User: The target is the Fe2OG dioxygenase domain of the PKHD-type hydroxylase Bind_0236, from Beijerinckia indica subsp. indica.

Target sequence: TIFPPLFNRYDVGMGFGTHVDTAVRRNLDGSLRIRTDVSATLFLAGPEDYDGGELTIEDTYGTHSVRLPAGDLIIYPADSLHFVSPVTRGSRIASFFWIQS

Starting minibinder, 85 residues: GVKIIDVSGDILHVRLENPKAIKKMKKEVEEFFANPEAVKPAPDPGQAAPPPPGPKPGKQVEAPEFPEEMLEMIEEAVRIYRRLQ

Predicted starting complex, target first:
Amino acid sequence: TIFPPLFNRYDVGMGFGTHVDTAVRRNLDGSLRIRTDVSATLFLAGPEDYDGGELTIEDTYGTHSVRLPAGDLIIYPADSLHFVSPVTRGSRIASFFWIQS
Amino acid sequence: GVKIIDVSGDILHVRLENPKAIKKMKKEVEEFFANPEAVKPAPDPGQAAPPPPGPKPGKQVEAPEFPEEMLEMIEEAVRIYRRLQ
């Protein structure tokens, strides 16, 4: 199941500090707990549109830092540590969503 | 379709090969961000203490929905990911 997407815009000075995603999500009224084990980011702004704003994902082999082209999708475990570094020019626009097995 | 660009550890990088749909989605999202009533701070869903020092949170909107052709590509990408697990 793909949960409804969120769309983020990071302007200069904005980012998202190191975290893991919540393993259990609630629907809007809080009546249902749903486990999420997979996170996804769909890039809508390409790397020519901004500086900084790298998505860094840590796995057991090391770290992956990316600014992907518009239309690229990266899929990773929800419990991976990740962050978005501060944008220093332009705007980063991406969709973030979760997938339940 | 969907093109696999890289598989590294538990991370899958694919390309959704529909640039018209991607451009349309970006335009619709930008229109939602132009409406200040639709825009909210990106949430930090696990936070129980004062926010840590760091960058300012971004801006977020919940609409629009993915078009059907994008959902089909995303579902294909998810199927690829599950097979690699």
């Amino acid at each position: 199941t793909i949960f409804p997407p969120l769309f983020n815009r990071y302007d200069v000075g904005m980012g998202f500090g190191t975290h893991v995603d919540t393993a259990v999500r609630r629907n809007l009224d809080g009546s249902l707990r749903i486990r999420t084990d997979v996170s996804a980011t769909l890039f809508l702004a390409g790397p020519e549109d901004y500086d900084g704003g790298e998505l860094t994902i840590e796995d057991t082999y090391g770290t992956h830092s990316v600014r992907l082209p518009a239309g690229d999708l990266i899929i990773y475990p929800a419990d991976s540590l990740h962050f978005v570094s501060p944008v220093t020019r332009g705007s980063r626009i991406a969709s973030f969503f979760w997938i339940q097995s | 379709g969907v093109k696999i660009i890289d598989v590294s550890g538990d991370i899958l990088h694919v390309r959704l090969e529909n640039p018209k749909a991607i451009k349309k989605m970006k335009k619709e999202v930008e229109e939602f961000f132009a409406n200040p009533e639709a825009v909210k701070p990106a949430p930090d869903p696990g936070q129980a203490a004062p926010p840590p020092p760091g960058p300012k949170p971004g801006k977020q909107v919940e609409a629009p929905e993915f078009p059907e052709e994008m959902l089909e590509m995303i579902e294909e990408a998810v199927r690829i990911y599950r097979r690699l697990q």

How does this design sit on the target?

Model: It pairs backbones with two target strands. Binder L12, V14 and L16 hydrogen-bond to target I75, L73 and G71, and binder K59 and V61 to target R9 and F7. Binder M25, V29, F33 and F66 gather around that F7, while the second helix covers target V38, F97 and I99. All structures and outcomes here are computed predictions, so real binding may differ.

User: Say what L16Q/F33R/V78I/Y81S does to the interaction with the target.

Model: It is predicted to loosen it, so the starting design remains our baseline, the best so far. Binder Q16 keeps its backbone bond but loses target L42, R33 leaves target F7, and S81 loses target V38. Shedding that much hydrophobic contact probably outweighs the new contact between binder I78 and target I2.

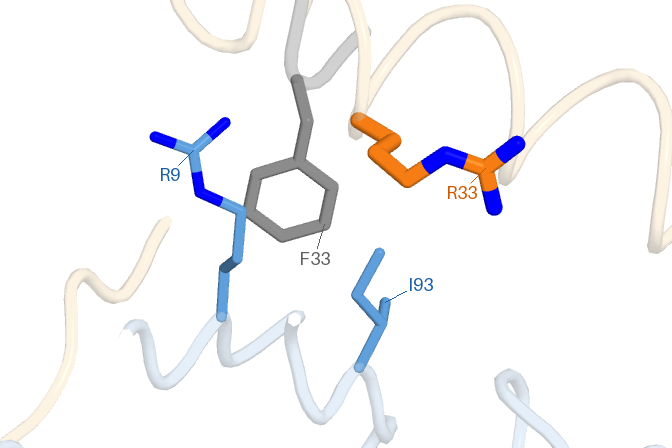
F33R near target R9 and I93, with the old binder laid onto the new pose, the old side chain gray, the new orange and target residues blue. Only one of the repeated predictions is pictured each time, with dashes for its possible hydrogen bonds; only those that persist from model to model count as bonds in the text.

User: Does K59Q/Q60S/V61I/Y81M make this a better binder?

Model: No, it's predicted to be no different, and the baseline stays. Binder Q59 trades a salt bridge with target D11 for a hydrogen bond to target R9, and S60 loses target L6. Binder I61 and M81 keep their predecessors' hydrophobic partners, which may explain the tolerance.

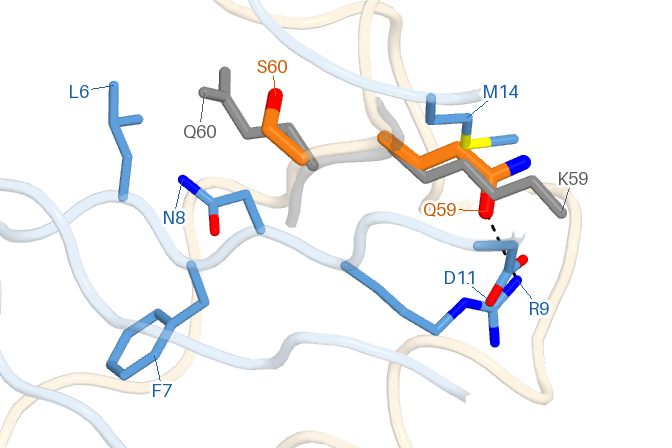
K59Q/Q60S beside target L6, N8, R9 and D11.

User: Thinking about P19Q/K26R/P55V/G58A. Worth it?

Model: Probably, yes. A gain in binding is predicted, and this becomes the baseline. In the binder's first helix, R26 keeps the salt bridge to target D49, hydrogen-bonds to the target's L44 backbone and reaches its A45 and I93. Binder loop residue A58 sets a methyl against target N8 and Y10. Either could contribute, whereas binder Q19 only grazes the surface and V55 keeps proline's partners.

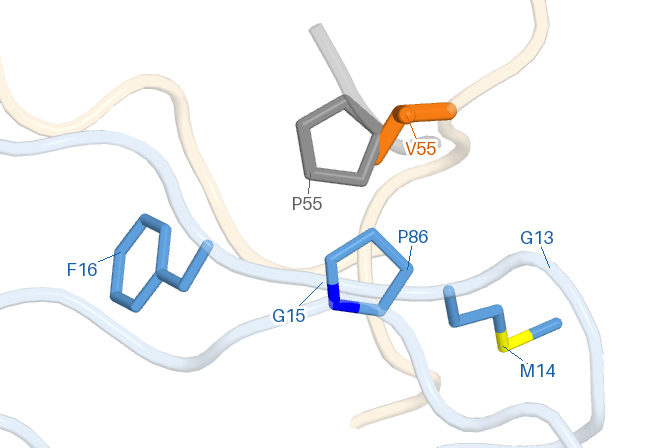
P55V near target G15 and P86.

User: What does D10Q/V29A/A63K/A77I do to the interaction?

Model: It loosens it in the prediction. Binder Q10 and A29 still meet target P77 and F7, K63 adds a backbone bond to target P5, and I77 rests against target L73 and I75. Binder P64 does lose target F7, but the contacts don't clearly explain the decline.

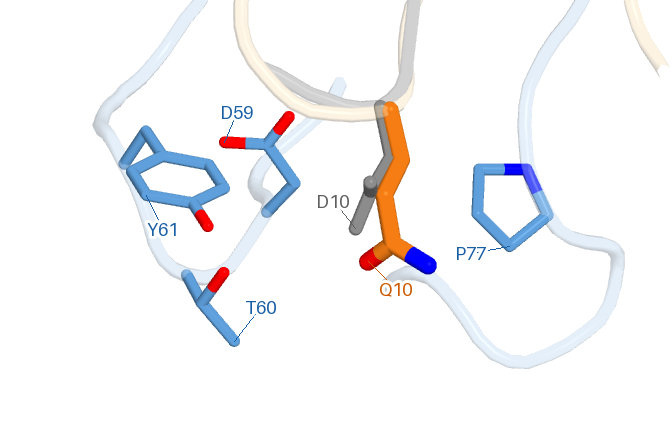
D10Q beside target D59, Y61 and P77.

User: Is the binder better with S8D/R15S/L16N/A42V?

Model: No, it's predicted to be worse. On the binder's second strand, S15 gives up the salt bridge to target D72, and polar N16 loses target L42 and L73. These losses seem to outweigh binder D8 bonding to target H64 and V42 reaching target F16.

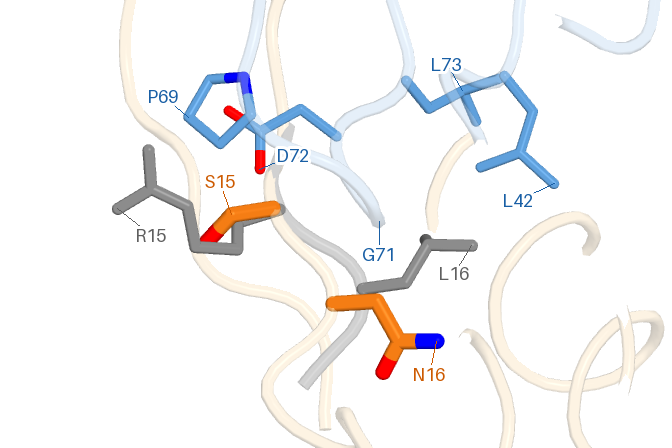
R15S/L16N with target L42, G71, D72 and L73.

User: Would I11Y/I22T/E30N/A77W be worth making?

Model: Probably not; binding is predicted to fall sharply. Binder Y11 exchanges target I57 and I74 for Y76. Binder W77 reaches target L73, I75 and I99, while binder V14 and L16 both lose their packing against that L73. The larger rings may be crowding the paired strand.

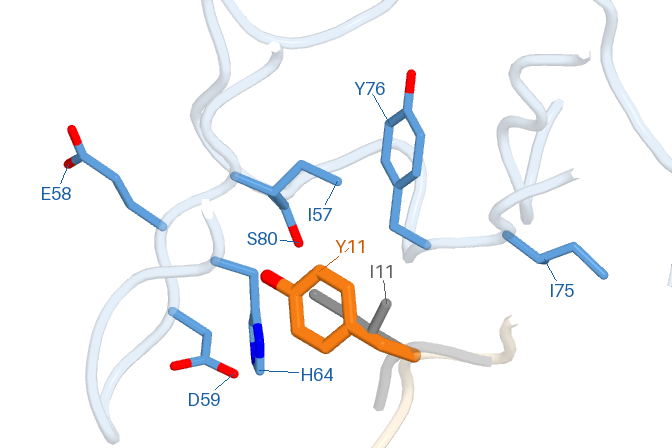
I11Y among target I57, H64 and Y76.

User: Say what L12V/R15L/E30M/F33R does to the interaction.

Model: It is expected to loosen it greatly. Binder V12 keeps only its backbone bond to target I75, L15 cannot form the salt bridge to target D72, and R33 finds no lasting partner. Binder M30 gains target I93, apparently too little to compensate.

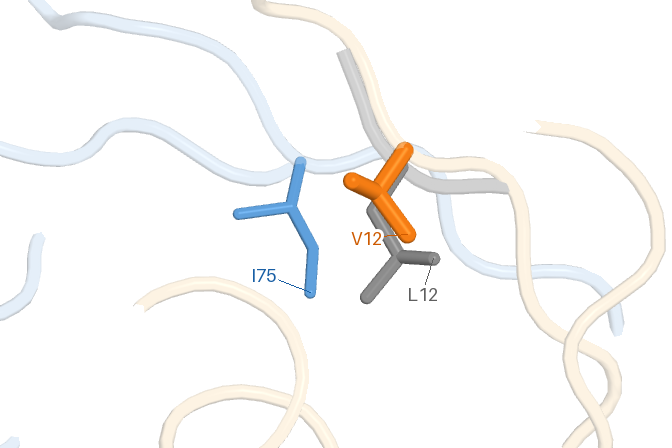
L12V beside target I75.

User: Does S8A/L16E/P43E/Q60S improve the binder?

Model: No, weaker binding is predicted. Binder E16 loses target L42 and L73, and a charge likely suits that hydrophobic spot poorly. Binder A8 and E43 stay peripheral, while S60 loses target L6 but still hydrogen-bonds to target N8.

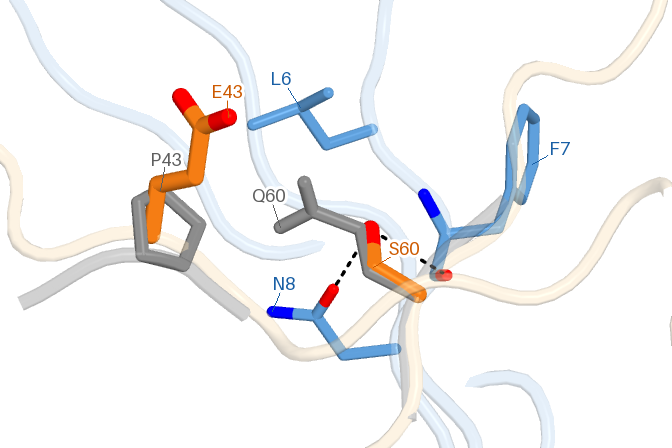
P43E/Q60S with target L6, F7 and N8.

User: Thinking about L12A/H13I/V14D/V29F. Worth it?

Model: Probably not; a large drop in binding is predicted. Binder A12 and D14 keep their backbone bonds but lose side-chain contact with target I75 and L73, suggesting that pairing alone is insufficient. Binder I13 trades target D72 for I74, and F29 stays against target F7.

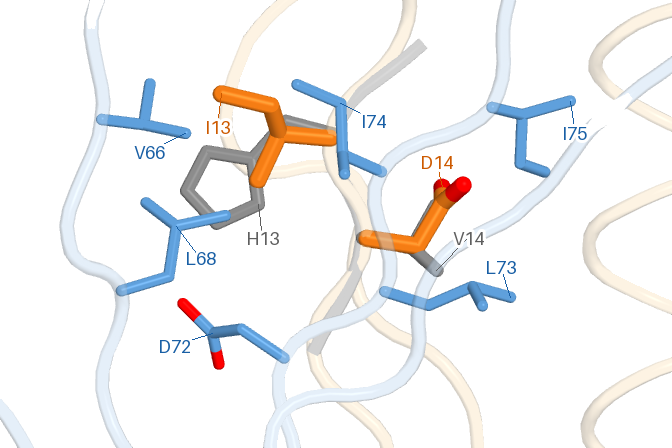
H13I/V14D near target L68, D72, L73 and I74.

User: How does F33N/P45Y/E62Q/V78L affect the interaction?

Model: The modelled interaction loosens. Binder N33 only brushes target R9, where phenylalanine spans target F7 to R9, and binder F66 loses target F7 and L42. That thinner cover may be responsible, though binder Y45 also moves from target F16 and H19 to L6 and W98.

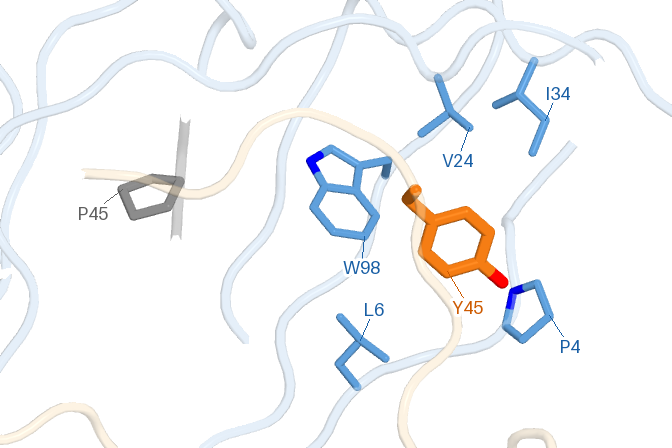
P45Y near target L6 and W98, with the old binder laid onto the new pose.

User: Does D10G/L12F/A77M/R82S make a better binder?

Model: No, a worse one by prediction. Binder G10 largely releases target P77, and S82 loses target Q100 and S101, while F12 retains target I75. Binder M77 reaches target L73 as V14 loses its packing there, possibly through competition for space.

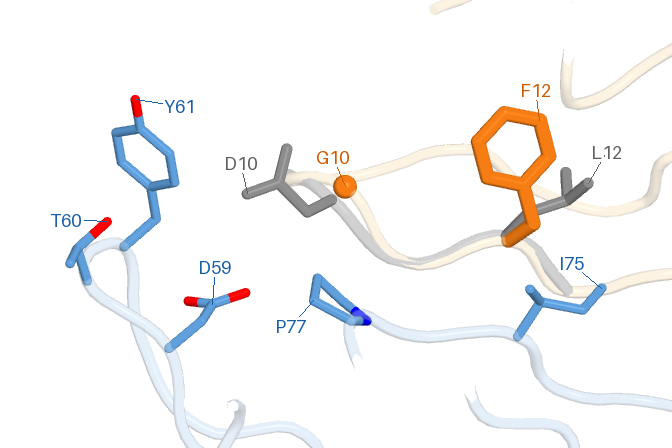
D10G/L12F with target D59, I75 and P77.

User: Is D10E/I22K/A58S/V61T worth a trial?

Model: Probably not; binding is expected to fall. Binder E10 gains target Y61 but sits near the like charge of target D59. Binder K22 loses target A70, and T61 keeps only its backbone bond to target F7. Polar replacements plausibly fit those last two sites less well.

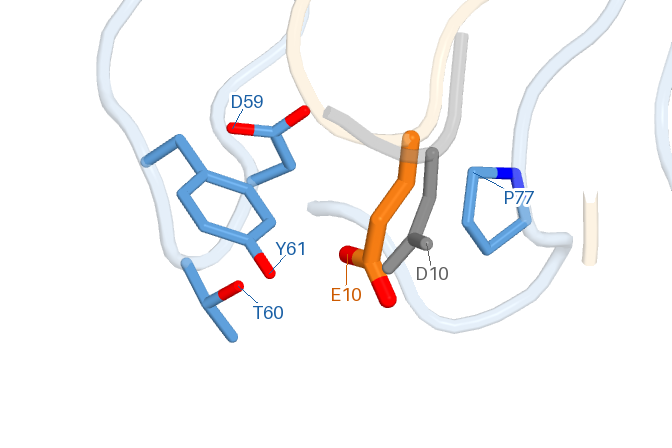
D10E beside target D59, Y61 and P77.

User: Say what F33Y/Q47N/F66L/A77M does to the interaction.

Model: It is predicted to loosen it severely. In the baseline, binder F66 reaches from a loop to target P5, F7, L42, S95 and F97; leucine keeps only P5. Binder Y33 also loses target F7, so a broken aromatic cluster is a likely cause. Binder M77 gains contacts, but again V14 loses its packing against target L73.

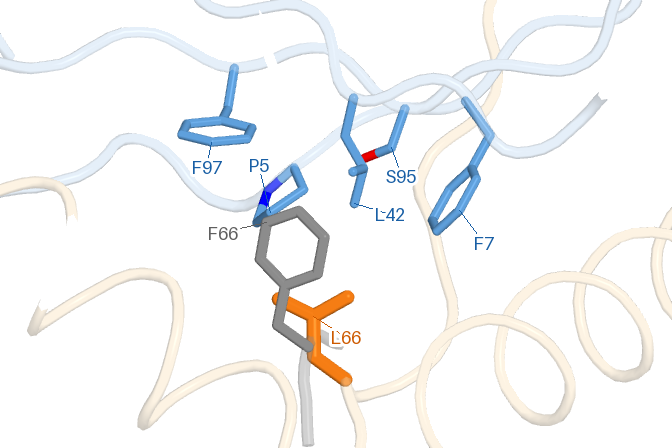
F66L among target P5, F7, L42, S95 and F97.

User: Does K40R/P43V/Q47G/M73D make this binder better?

Model: No, it's predicted to be about the same, so the baseline stays. Binder positions 40 and 73 have no stable target partner before or after, and 43 only skims target F16. Binder G47 loses target H19, a contact that appears dispensable.

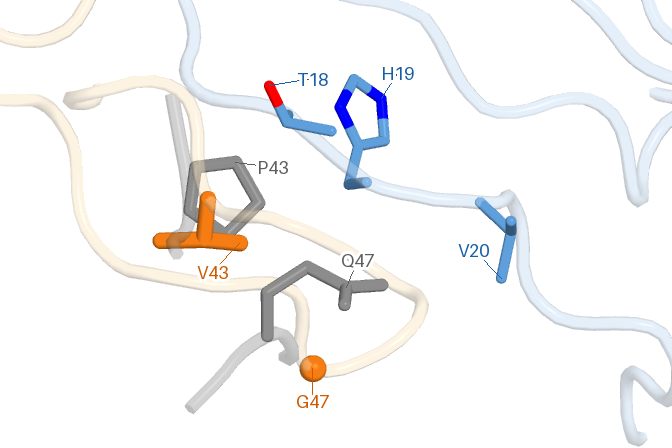
P43V/Q47G with target T18, H19 and V20.

User: Thinking about H13I/D44A/P51L/L71R. Worth it?

Model: Probably, yes. Tighter binding is predicted, making this the baseline. Binder I13 gives up a hydrogen bond to target D72 and lies against hydrophobic target L68 and I74. Binder L51 reaches target G15 and F16, where proline has no lasting contact, while binder A44 and R71 stay marginal. Added hydrophobic contact may explain the gain, but no change is isolated, and H13I also appears in the much poorer trial containing V14D.

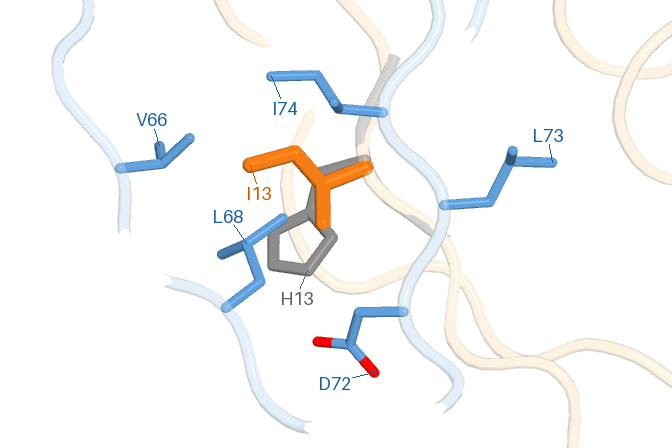
H13I near target L68, D72 and I74.

User: What does F33L/A58G/K59P/E62S do to the interaction?

Model: It is computed to loosen it. Binder L33 loses target F7 and N8, G58 loses its hold on target N8 and Y10, and S62 recedes from target L6. Binder P59 drops the salt bridge to target D11, perhaps a lesser matter, since the K59Q trial tolerates that loss.

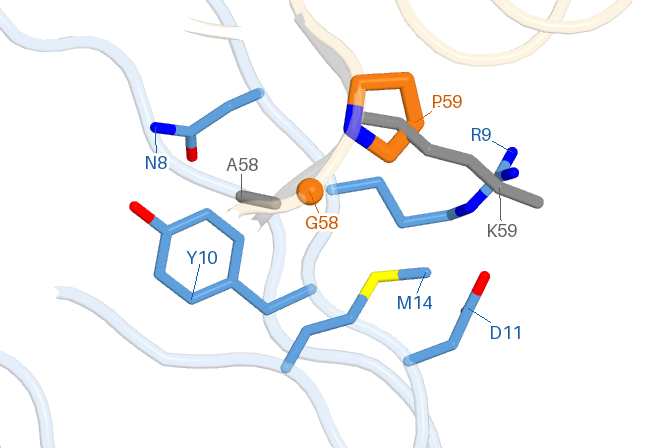
A58G/K59P beside target N8, R9, Y10 and D11.

User: Is the binder better with A44L/V55Q/K56V/A58M?

Model: No, it's predicted to be worse. Binder L44 and M58 both reach target F16, but V56 lacks the backbone bonds that lysine makes to target G13 and G15. The loop may be shifting out of its paired position.

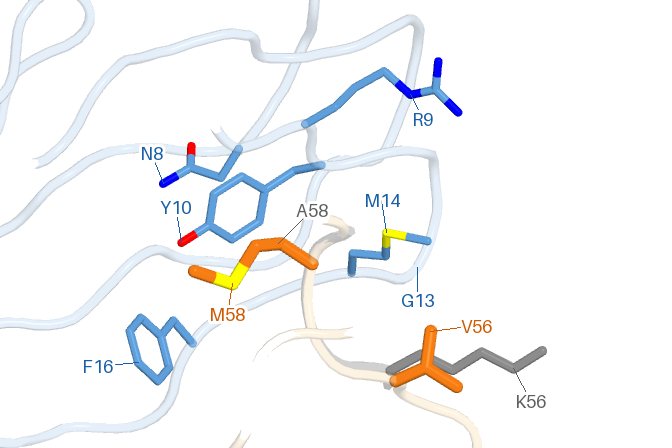
K56V/A58M with target Y10, G13, M14 and F16.

User: Would I22T/A49G/P57K/E65D be worth it?

Model: Probably not; binding is predicted to fall. Binder T22 keeps target G71 but loses target L42 and A70, and G49 retains only its backbone bond to target T18. Binder positions 57 and 65 remain peripheral, so lost nonpolar contact is the likelier cause.

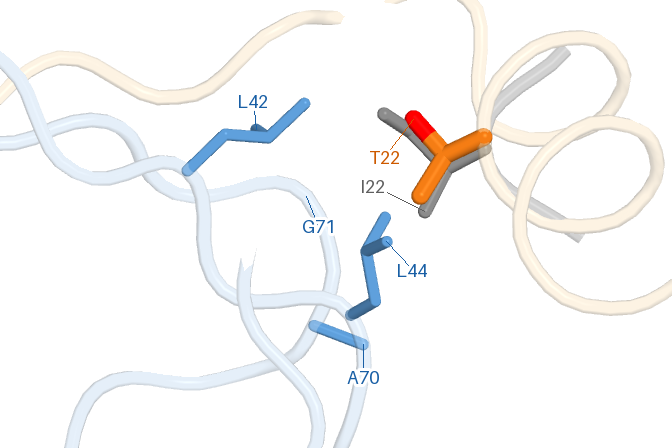
I22T near target L42, A70 and G71.

User: Which design is best overall?

Model: The baseline carrying P19Q/K26R/P55V/G58A and H13I/D44A/P51L/L71R. It is predicted to bind better than the start, with a confidently modelled interface.

Final sequence: GVKIIDVSGDILIVRLENQKAIKKMRKEVEEFFANPEAVKPAPAPGQAAPLPPGVKPAKQVEAPEFPEEMREMIEEAVRIYRRLQ

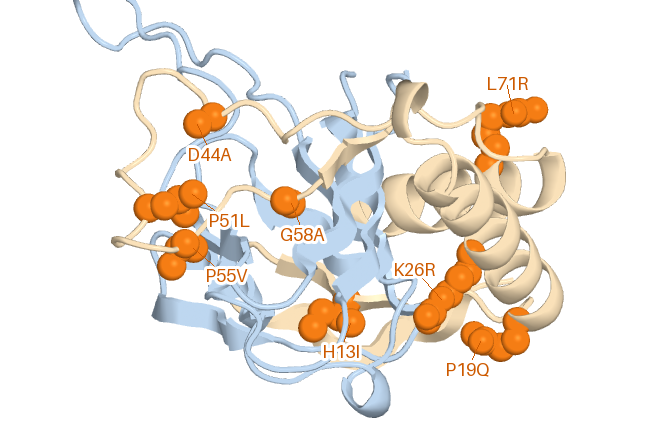
The final complex, with the target pale blue, the binder pale orange and side chains that differ from the start as orange spheres.

User: What does this target want from a binder?

Model: The predictions favor backbone pairing along both target strands, supported by hydrophobic side chains. On the binder, that means aliphatic residues at 11 to 14, 16, 22 and 61, and phenylalanines at 33 and 66 around target F7. They also favor binder R15 and R26 facing target D72 and D49, and a binder loop with hydrophobic L51, small A58 and the backbone bonds of K56 intact.

They disfavor polar replacements at binder 14, 16 and 22, replacing either phenylalanine, and added bulk at 77, even when it brings more contact. Because every trial combines changes, each of these preferences is an inference.